Client: The site on my target, UPF0102 protein DES53_102142 from Verrucomicrobiaceae, mixes aromatic and aliphatic side chains with positively charged ones. How does a minibinder cover the greasy surface while accommodating the polar groups?

The target sequence: MRLTKADGTRLDNATLGNWGEHLAAQWLRRHGRKVLYRNFRAGGGGEVDIVARHGSMLTFVEVKTRTSTARGRPAEAVNKAKEALILRGMQGWLRMLQGSQNIPRRCDIVEVVLREGERPEISILEGALKG

The starting binder: SIEEETVRLFKKGLKMAEELAEKSPDSMVQLMYENFQRVARAQENGEDPKKIVKSMVFLADVLLDMMENMGMEGEISAAEELYVRLQEQYEKLQ

Structure prediction before any mutation:
């Protein structure tokens, strides 16, 4: 993965975040999930990066994209404010698709680590939020 | 009231959702189709135009995502155009 533009400067965070989300969606598909929706924003600030099915489970996925070289650093826990935004996003998405509230659900975190000249490293923490 | 063009666009989406629901027993595909029907009835009943068009945009986006995930290459361009044009109609209401 190239993390620099042709002029040698680094790609901005928004571009890297977009790549991270695309890579996460592809990873989820390769690992048996069906991606249903991306980049949901509810009124009031709720957010969901990816909505996907894992078998009968409806999963609400937060994507964390990093370019850190810090090996062994655990995926940082989502703070309470961010957790609230994710949970509000989940509720908002469910309300837009009437009837979906009866489907079992889970909130997951996908971490995407991007390193210059290397394949992306992707991992998932299932049920990271107790929603 | 909702513009005729917006209604026409949504009805194309409704037909696409119906065809997908006829081919797939997947519960989320069925739920998506049911929601297309619900929003169509709400539009016919003259409910809140801004809220209805927001729902239309959401459902078109869900349809597009499902078609992409199912590899329906022949339909993706039509679904994408539908989403973009509905989004444009929604933006006019802001």
């Amino acid at each position: 993965m190239r993390l620099t533009k042709a002029d040698g400067t680094r790609l901005d965070n928004a571009t890297l975040g977009n790549w991270g989300e695309h890579l996460a969606a592809q990873w989820l598909r390769r690992h048996g999930r069906k991606v249903l929706y991306r980049n949901f924003r509810a009124g009031g600030g709720g957010e969901v990066d990816i909505v996907a099915r894992h078998g009968s489970m409806l999963t609400f996925v937060e994507v964390k994209t990093r370019t850190s070289t810090a090996r062994g650093r655990p995926a940082e826990a989502v703070n309470k404010a961010k957790e609230a935004l994710i949970l509000r996003g989940m509720q908002g998405w469910l309300r837009m698709l009437q009837g979906s509230q009866n489907i079992p659900r889970r909130c997951d975190i996908v971490e995407v680590v991007l390193r210059e000249g290397e394949r992306p490293e992707i991992s998932i923490l299932e049920g990271a939020l107790k929603g | 009231s909702i513009e005729e063009e917006t209604v026409r666009l949504f009805k194309k989406g409704l037909k696409m959702a119906e065809e997908l629901a006829e081919k797939s027993p997947d519960s989320m595909v069925q739920l998506m189709y049911e929601n297309f029907q619900r929003v169509a009835r709400a539009q016919e009943n003259g409910e809140d135009p801004k809220k209805i068009v927001k729902s239309m945009v959401f459902l078109a986006d869900v349809l597009l995502d499902m078609m992409e995930n199912m590899g329906m290459e022949g339909e993706i361009s039509a679904a994408e155009e539908l989403y973009v044009r509905l989004q444009e109609q929604y933006e006019k209401l802001q």

Consultant: Every structure and outcome here is a computed prediction, untested by experiment. At the start, the binder's second helix sets M28, L31, N35 and R38 against the target, largely around its L97 to S100 stretch. The third helix runs F58, D61, V62, D65 and N69 along the target strand bearing V35, L36 and Y37. Binder D26, in a loop, pairs with target K34 and R53. Each variant is compared with the working design, meaning the best so far.

Client: So if I introduce D65M, does binding go down?

Consultant: Yes, predicted binding drops sharply. Binder D65 rests against target L36 and Y37, seemingly suitable neighbors for methionine. Yet the variant has no reliable modelled placement, so contacts cannot explain the loss.

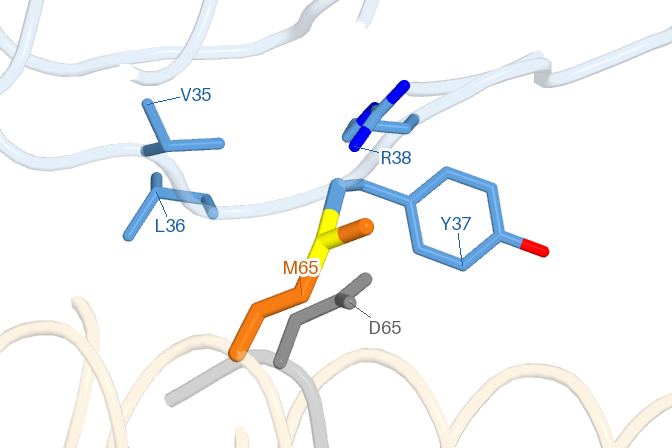
D65M near target V35, L36, Y37 and R38, with the old side chain gray, the new one orange and target residues blue. Throughout, dashed lines are the polar contacts of just the one model drawn; the discussion ignores those that don't recur across predictions.

Client: Compare the M28L plus N69Y variant with the working design: which binds more tightly?

Consultant: Neither; they look about equivalent in the predictions. Binder L28 keeps target L36 and R53 but loses W93. Binder Y69 lies against target K34, giving up asparagine's hydrogen bonds to R29 and the V35 backbone. Other polar links disappear, while binder D65 gains a hydrogen bond to the target's Y37 backbone. Gains and losses may cancel, and neither change is kept.

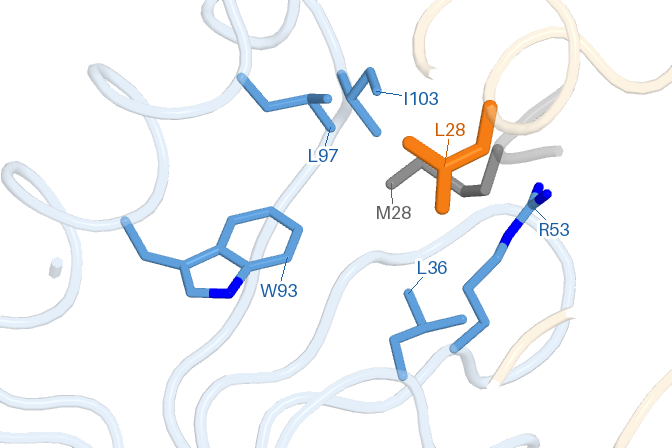
M28L beside target L36, R53, W93, L97 and I103.

Client: Does M32V compromise binding?

Consultant: No, it's a predicted improvement, and it joins the working design. Both side chains, on the second helix, only graze target L97. Elsewhere, binder D65 gains a hydrogen bond to the target's Y37 backbone, while binder D26 loses its salt bridge to target K34, among other shifts. The smaller valine may let the helices settle differently, but its own contact doesn't explain the gain.

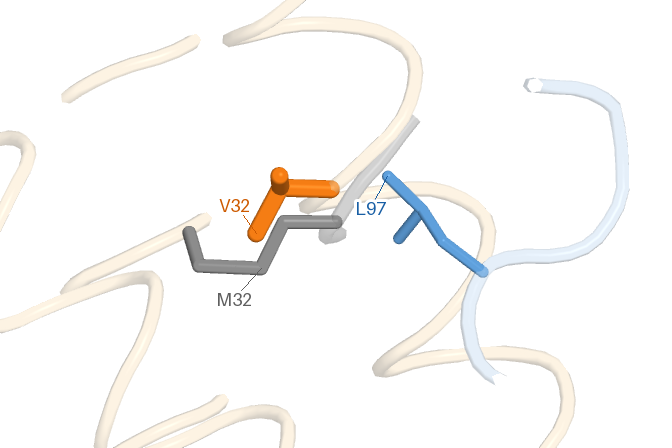
M32V next to target L97.

Client: How does the M28F variant fare against the target?

Consultant: About equally in the model, so M28 stays. The ring retains methionine's contacts with target L36, R53 and L97 and adds W93 and I103. There seems to be room for a larger hydrophobic group, without a reward for filling it.

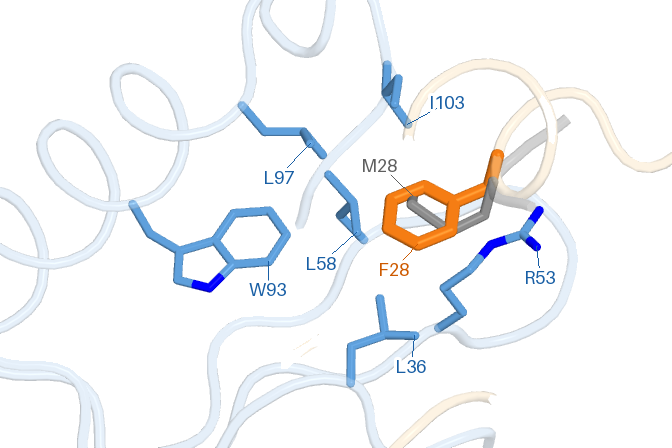
M28F among target L36, R53, L58, W93, L97 and I103.

Client: What happens to binding if we go with S55V?

Consultant: It is predicted to weaken, so serine remains. Either residue, on the third helix, just brushes target M96, and the shifts at distant binder D26 and N69 offer no clear explanation. Valine's branched shape may sit less comfortably in this part of the helix.

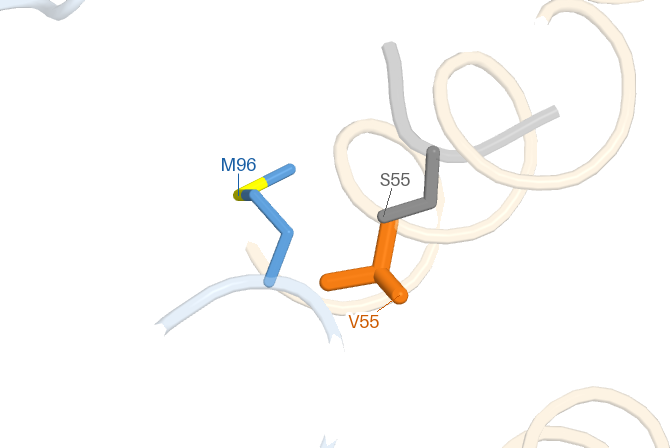
S55V next to target M96.

Client: If I introduce F58M, does binding go down?

Consultant: Yes, it is expected to fall steeply. Binder F58 nestles among target Y37, F40, W93, M96 and L97, whereas the methionine variant has no dependable bound structure. A flexible chain probably cannot replace a broad, rigid ring in this aromatic cluster.

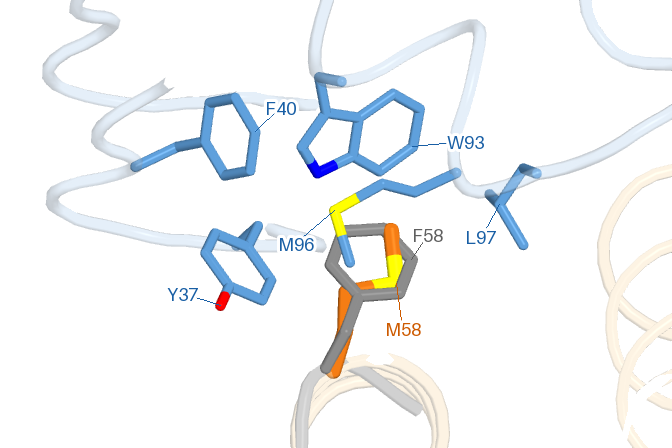
F58M among target Y37, F40, W93, M96 and L97.

Client: Which binds more tightly, the K54F plus N69Q variant or the working design?

Consultant: The working design, by a wide predicted margin. Binder K54 skims target M96, while binder N69 touches target K34 and hydrogen-bonds to the V35 backbone. The variant cannot be placed with confidence. Replacing a charge with a bulky ring could hurt, as could lengthening the amide side chain, but their effects are inseparable here.

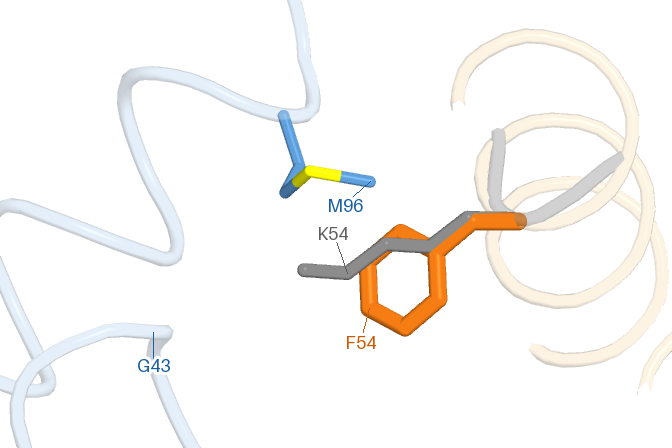
K54F laid onto the earlier design's pose, near target G43 and M96.

Client: Does K54I with M66F compromise binding?

Consultant: Yes, severely, according to the model. Binder K54 and M66 lie at the fringe, scarcely reaching target M96 and L36 respectively, and the variant yields no trustworthy arrangement. The new shapes might disturb the binder's own packing, though neither change can be singled out.

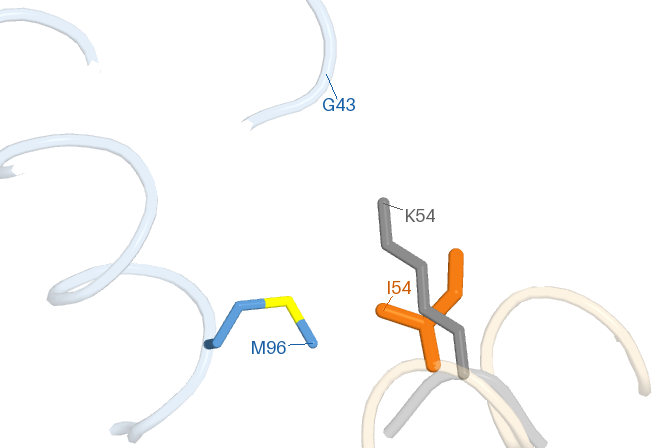
K54I laid onto the earlier design's pose, beside target G43 and M96.

Client: Briefly, how does the L31I plus D61M variant fare?

Consultant: It fares far worse in the predictions. Binder L31 spans target L97, G99 and S100, but isoleucine retains only L97. Binder M61 gives up aspartate's contact with target Y37 and merely grazes L36. Branching nearer the backbone may spoil the fit against the target loop, although either change could be responsible.

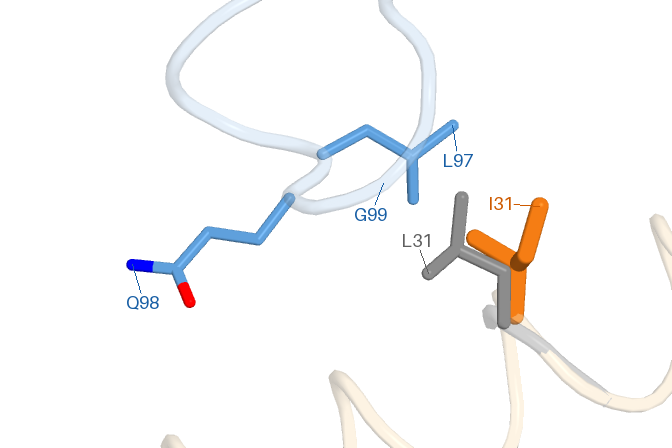
L31I near target L97, Q98 and G99, with the old binder laid onto the new pose.

Client: What happens if we go with L31N and D61I?

Consultant: Computed binding gets much weaker, and no credible complex emerges. Asparagine would put a polar amide where leucine covers target L97, while isoleucine would replace an acid beside target Y37. Losing that hydrophobic cover is a plausible cause, though the pairing leaves it uncertain.

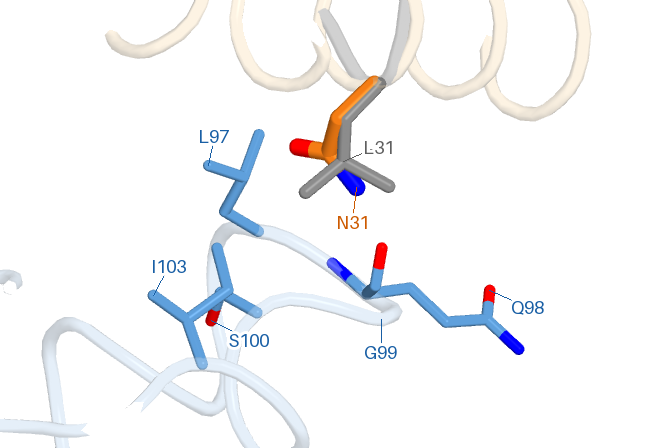
L31N laid onto the earlier design's pose, near target L97, Q98, G99, S100 and I103.

Client: So if I introduce L31M alone, does binding go down?

Consultant: Yes, the predicted drop is large. Methionine keeps target L97, G99 and S100 and even reaches I103, but binder D65 loses its hydrogen bond to the target's Y37 backbone. I infer that leucine's particular shape matters more here than added reach.

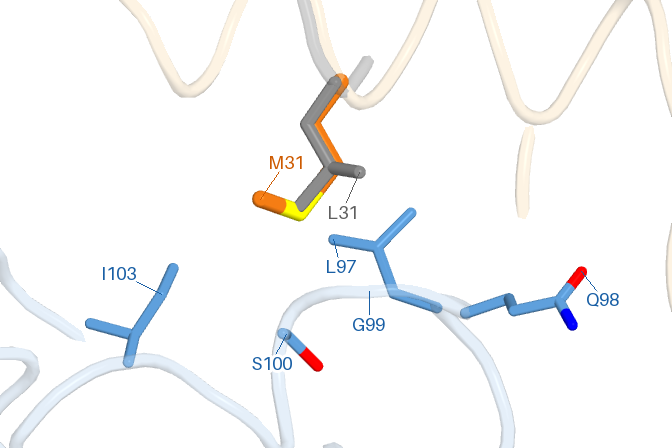
L31M beside target L97, Q98, G99, S100 and I103.

Client: Compare V32L plus R38E with the working design: which holds the target more tightly?

Consultant: The working design is predicted to, by far. Binder R38 leans on target Q98 and hydrogen-bonds to it, while binder V32 hardly meets target L97. The variant's placement is unresolved. Glutamate shortens the side chain and removes its hydrogen-bond donors, and leucine may undo valine's benefit; either could matter.

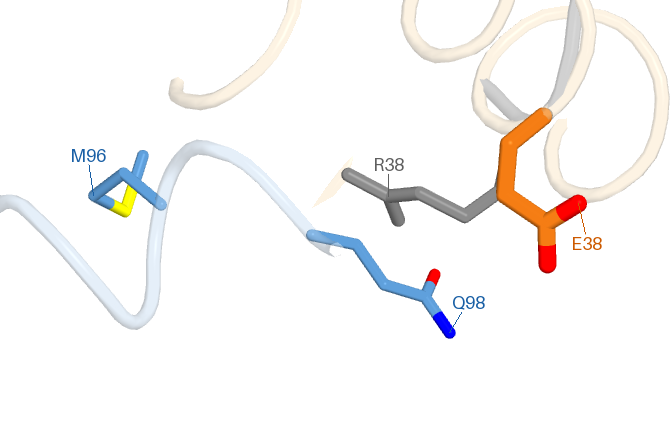
Binder R38E laid onto the earlier design's pose, near target M96 and Q98.

Client: Does V62I together with D65M compromise binding?

Consultant: No, modelled binding improves, and both changes carry forward alongside V32. Binder I62 keeps valine's contact with target Y37. Binder M65 trades aspartate's hydrogen bond to the target's Y37 backbone and salt bridge with target R38 for packing along V35, L36 and R38. Since D65M alone fares badly in the starting design, its value appears to depend on its surroundings, perhaps the larger I62, V32 or both.

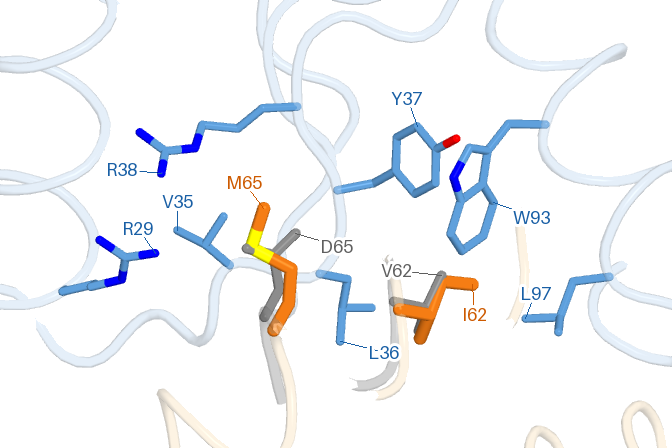
D65M and V62I with target R29, V35, L36, Y37, R38, W93 and L97.

Client: How does the L31S plus F58Y variant fare against that working design?

Consultant: Much worse, the model suggests, with no convincing bound arrangement. Serine would withdraw leucine's bulk from target L97, G99 and S100, and tyrosine would push a hydroxyl into the hydrophobic cluster around target W93. Both add polarity to greasy contacts, so either may contribute.

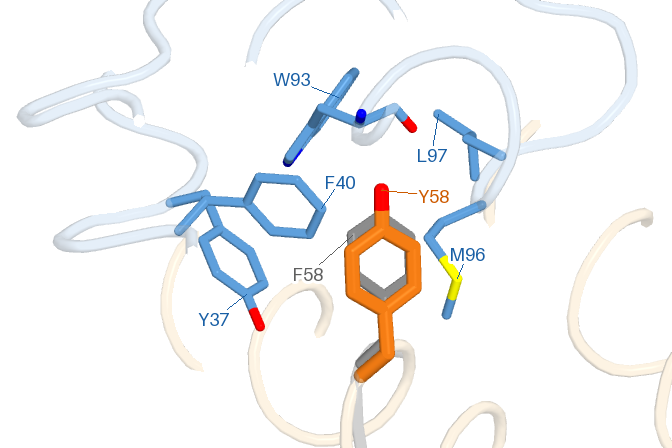
F58Y laid onto the earlier design's pose, among target Y37, F40, W93, M96 and L97.

Client: What happens to binding with F58M in this background?

Consultant: It is again predicted to weaken greatly. Methionine holds only target M96, losing Y37, F40, W93 and L97. Polar links appear at binder D26, S27 and D61 but apparently cannot compensate, which supports the ring's role as an anchor.

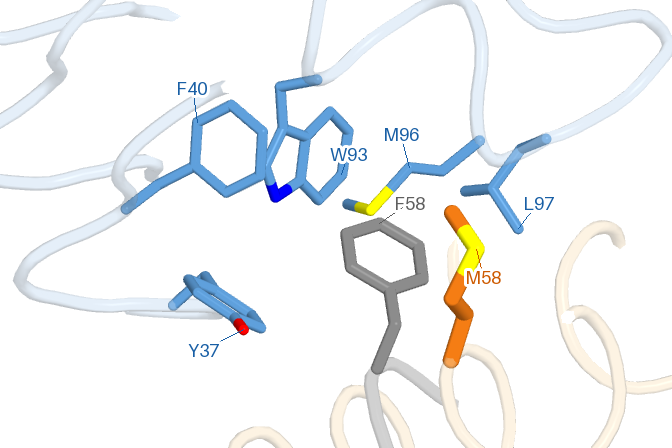
F58M with target Y37, F40, W93, M96 and L97.

Client: If I introduce D61G, does binding go down?

Consultant: No, it holds roughly steady in the model, and the change isn't kept. Aspartate rests against target Y37, whereas glycine has only glancing contact with L36 and Y37. That suggests the acid contributes little overall.

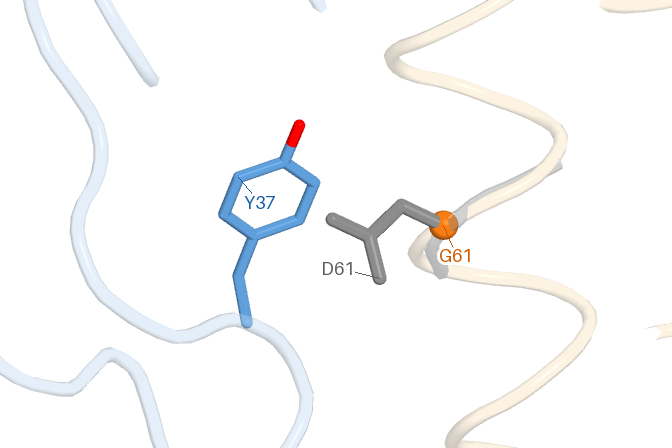
D61G next to target Y37.

Client: Compare L31M with the present working design: which binds more tightly?

Consultant: The working design does, with a large computed advantage. Methionine again adds target I103 to leucine's contacts, but now binder F58 loses target L97. In both backgrounds something slips elsewhere, so the longer chain may nudge the binder out of its preferred seat.

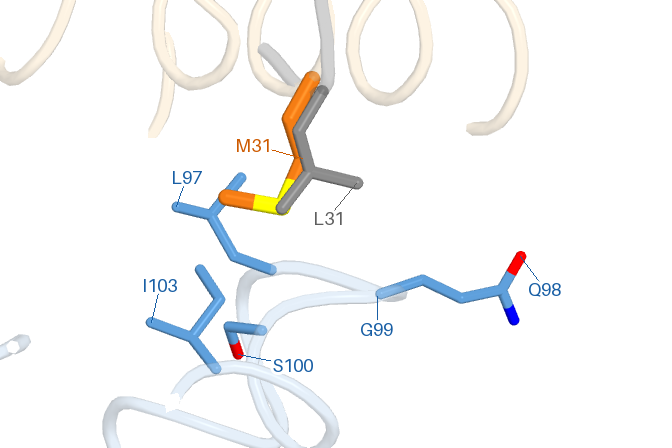
L31M with target L97, Q98, G99, S100 and I103.

Client: Does D61H compromise binding?

Consultant: No, it is predicted to strengthen it, and the change is kept. Histidine maintains contact with target Y37, lies against target R38 and hydrogen-bonds to that arginine's backbone. Binder E68 also gains a salt bridge with target R29. A ring that can both pack and hydrogen-bond seems well suited to this strand.

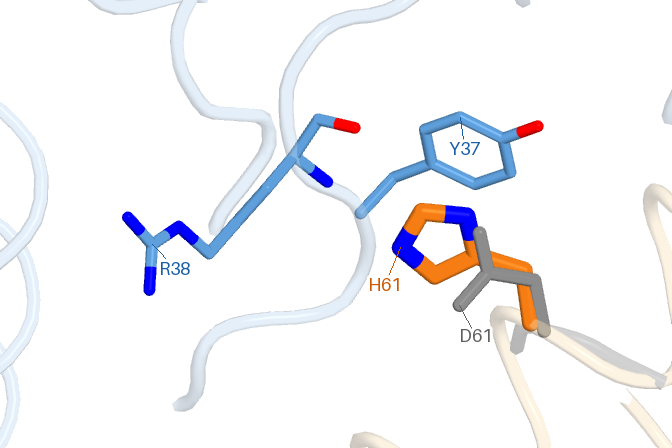
D61H beside target Y37 and R38.

Client: Which design comes out best overall?

Consultant: The one carrying M32V, D61H, V62I and D65M, which ranks far above the start in predicted binding and has a confidently modelled interface.

Its sequence: SIEEETVRLFKKGLKMAEELAEKSPDSMVQLVYENFQRVARAQENGEDPKKIVKSMVFLAHILLMMMENMGMEGEISAAEELYVRLQEQYEKLQ

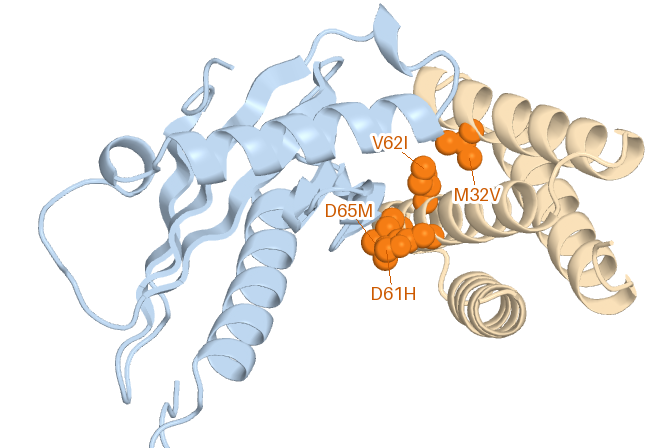
The whole final complex, with the target pale blue, the binder pale orange and side chains that differ from the start as orange spheres.

Client: So what does this target want from a binder?

Consultant: The predictions favor two closely fitted hydrophobic anchors: phenylalanine at binder position 58, in the cluster around target Y37, F40 and W93, and leucine at 31, against target L97, G99 and S100. Even methionine is a poor substitute for either.

Along the target strand, they favor histidine at binder position 61 for packing and backbone hydrogen bonding, with hydrophobic I62 and M65 taken together. Compact valine suits position 32, while 28 tolerates methionine or phenylalanine. Around this core, the best design pairs binder D26 and E68 with target R53 and R29, and binder N35 and N69 with the target backbone at Q98 and V35, though no variant isolates their contributions.

The predictions argue against valine at binder position 55 and, less certainly because the changes come in pairs, against hydrophobic replacements for binder K54 or an acid in place of binder R38. Avoid adding greasy bulk merely to touch more of the target, because shape and context appear to count for more.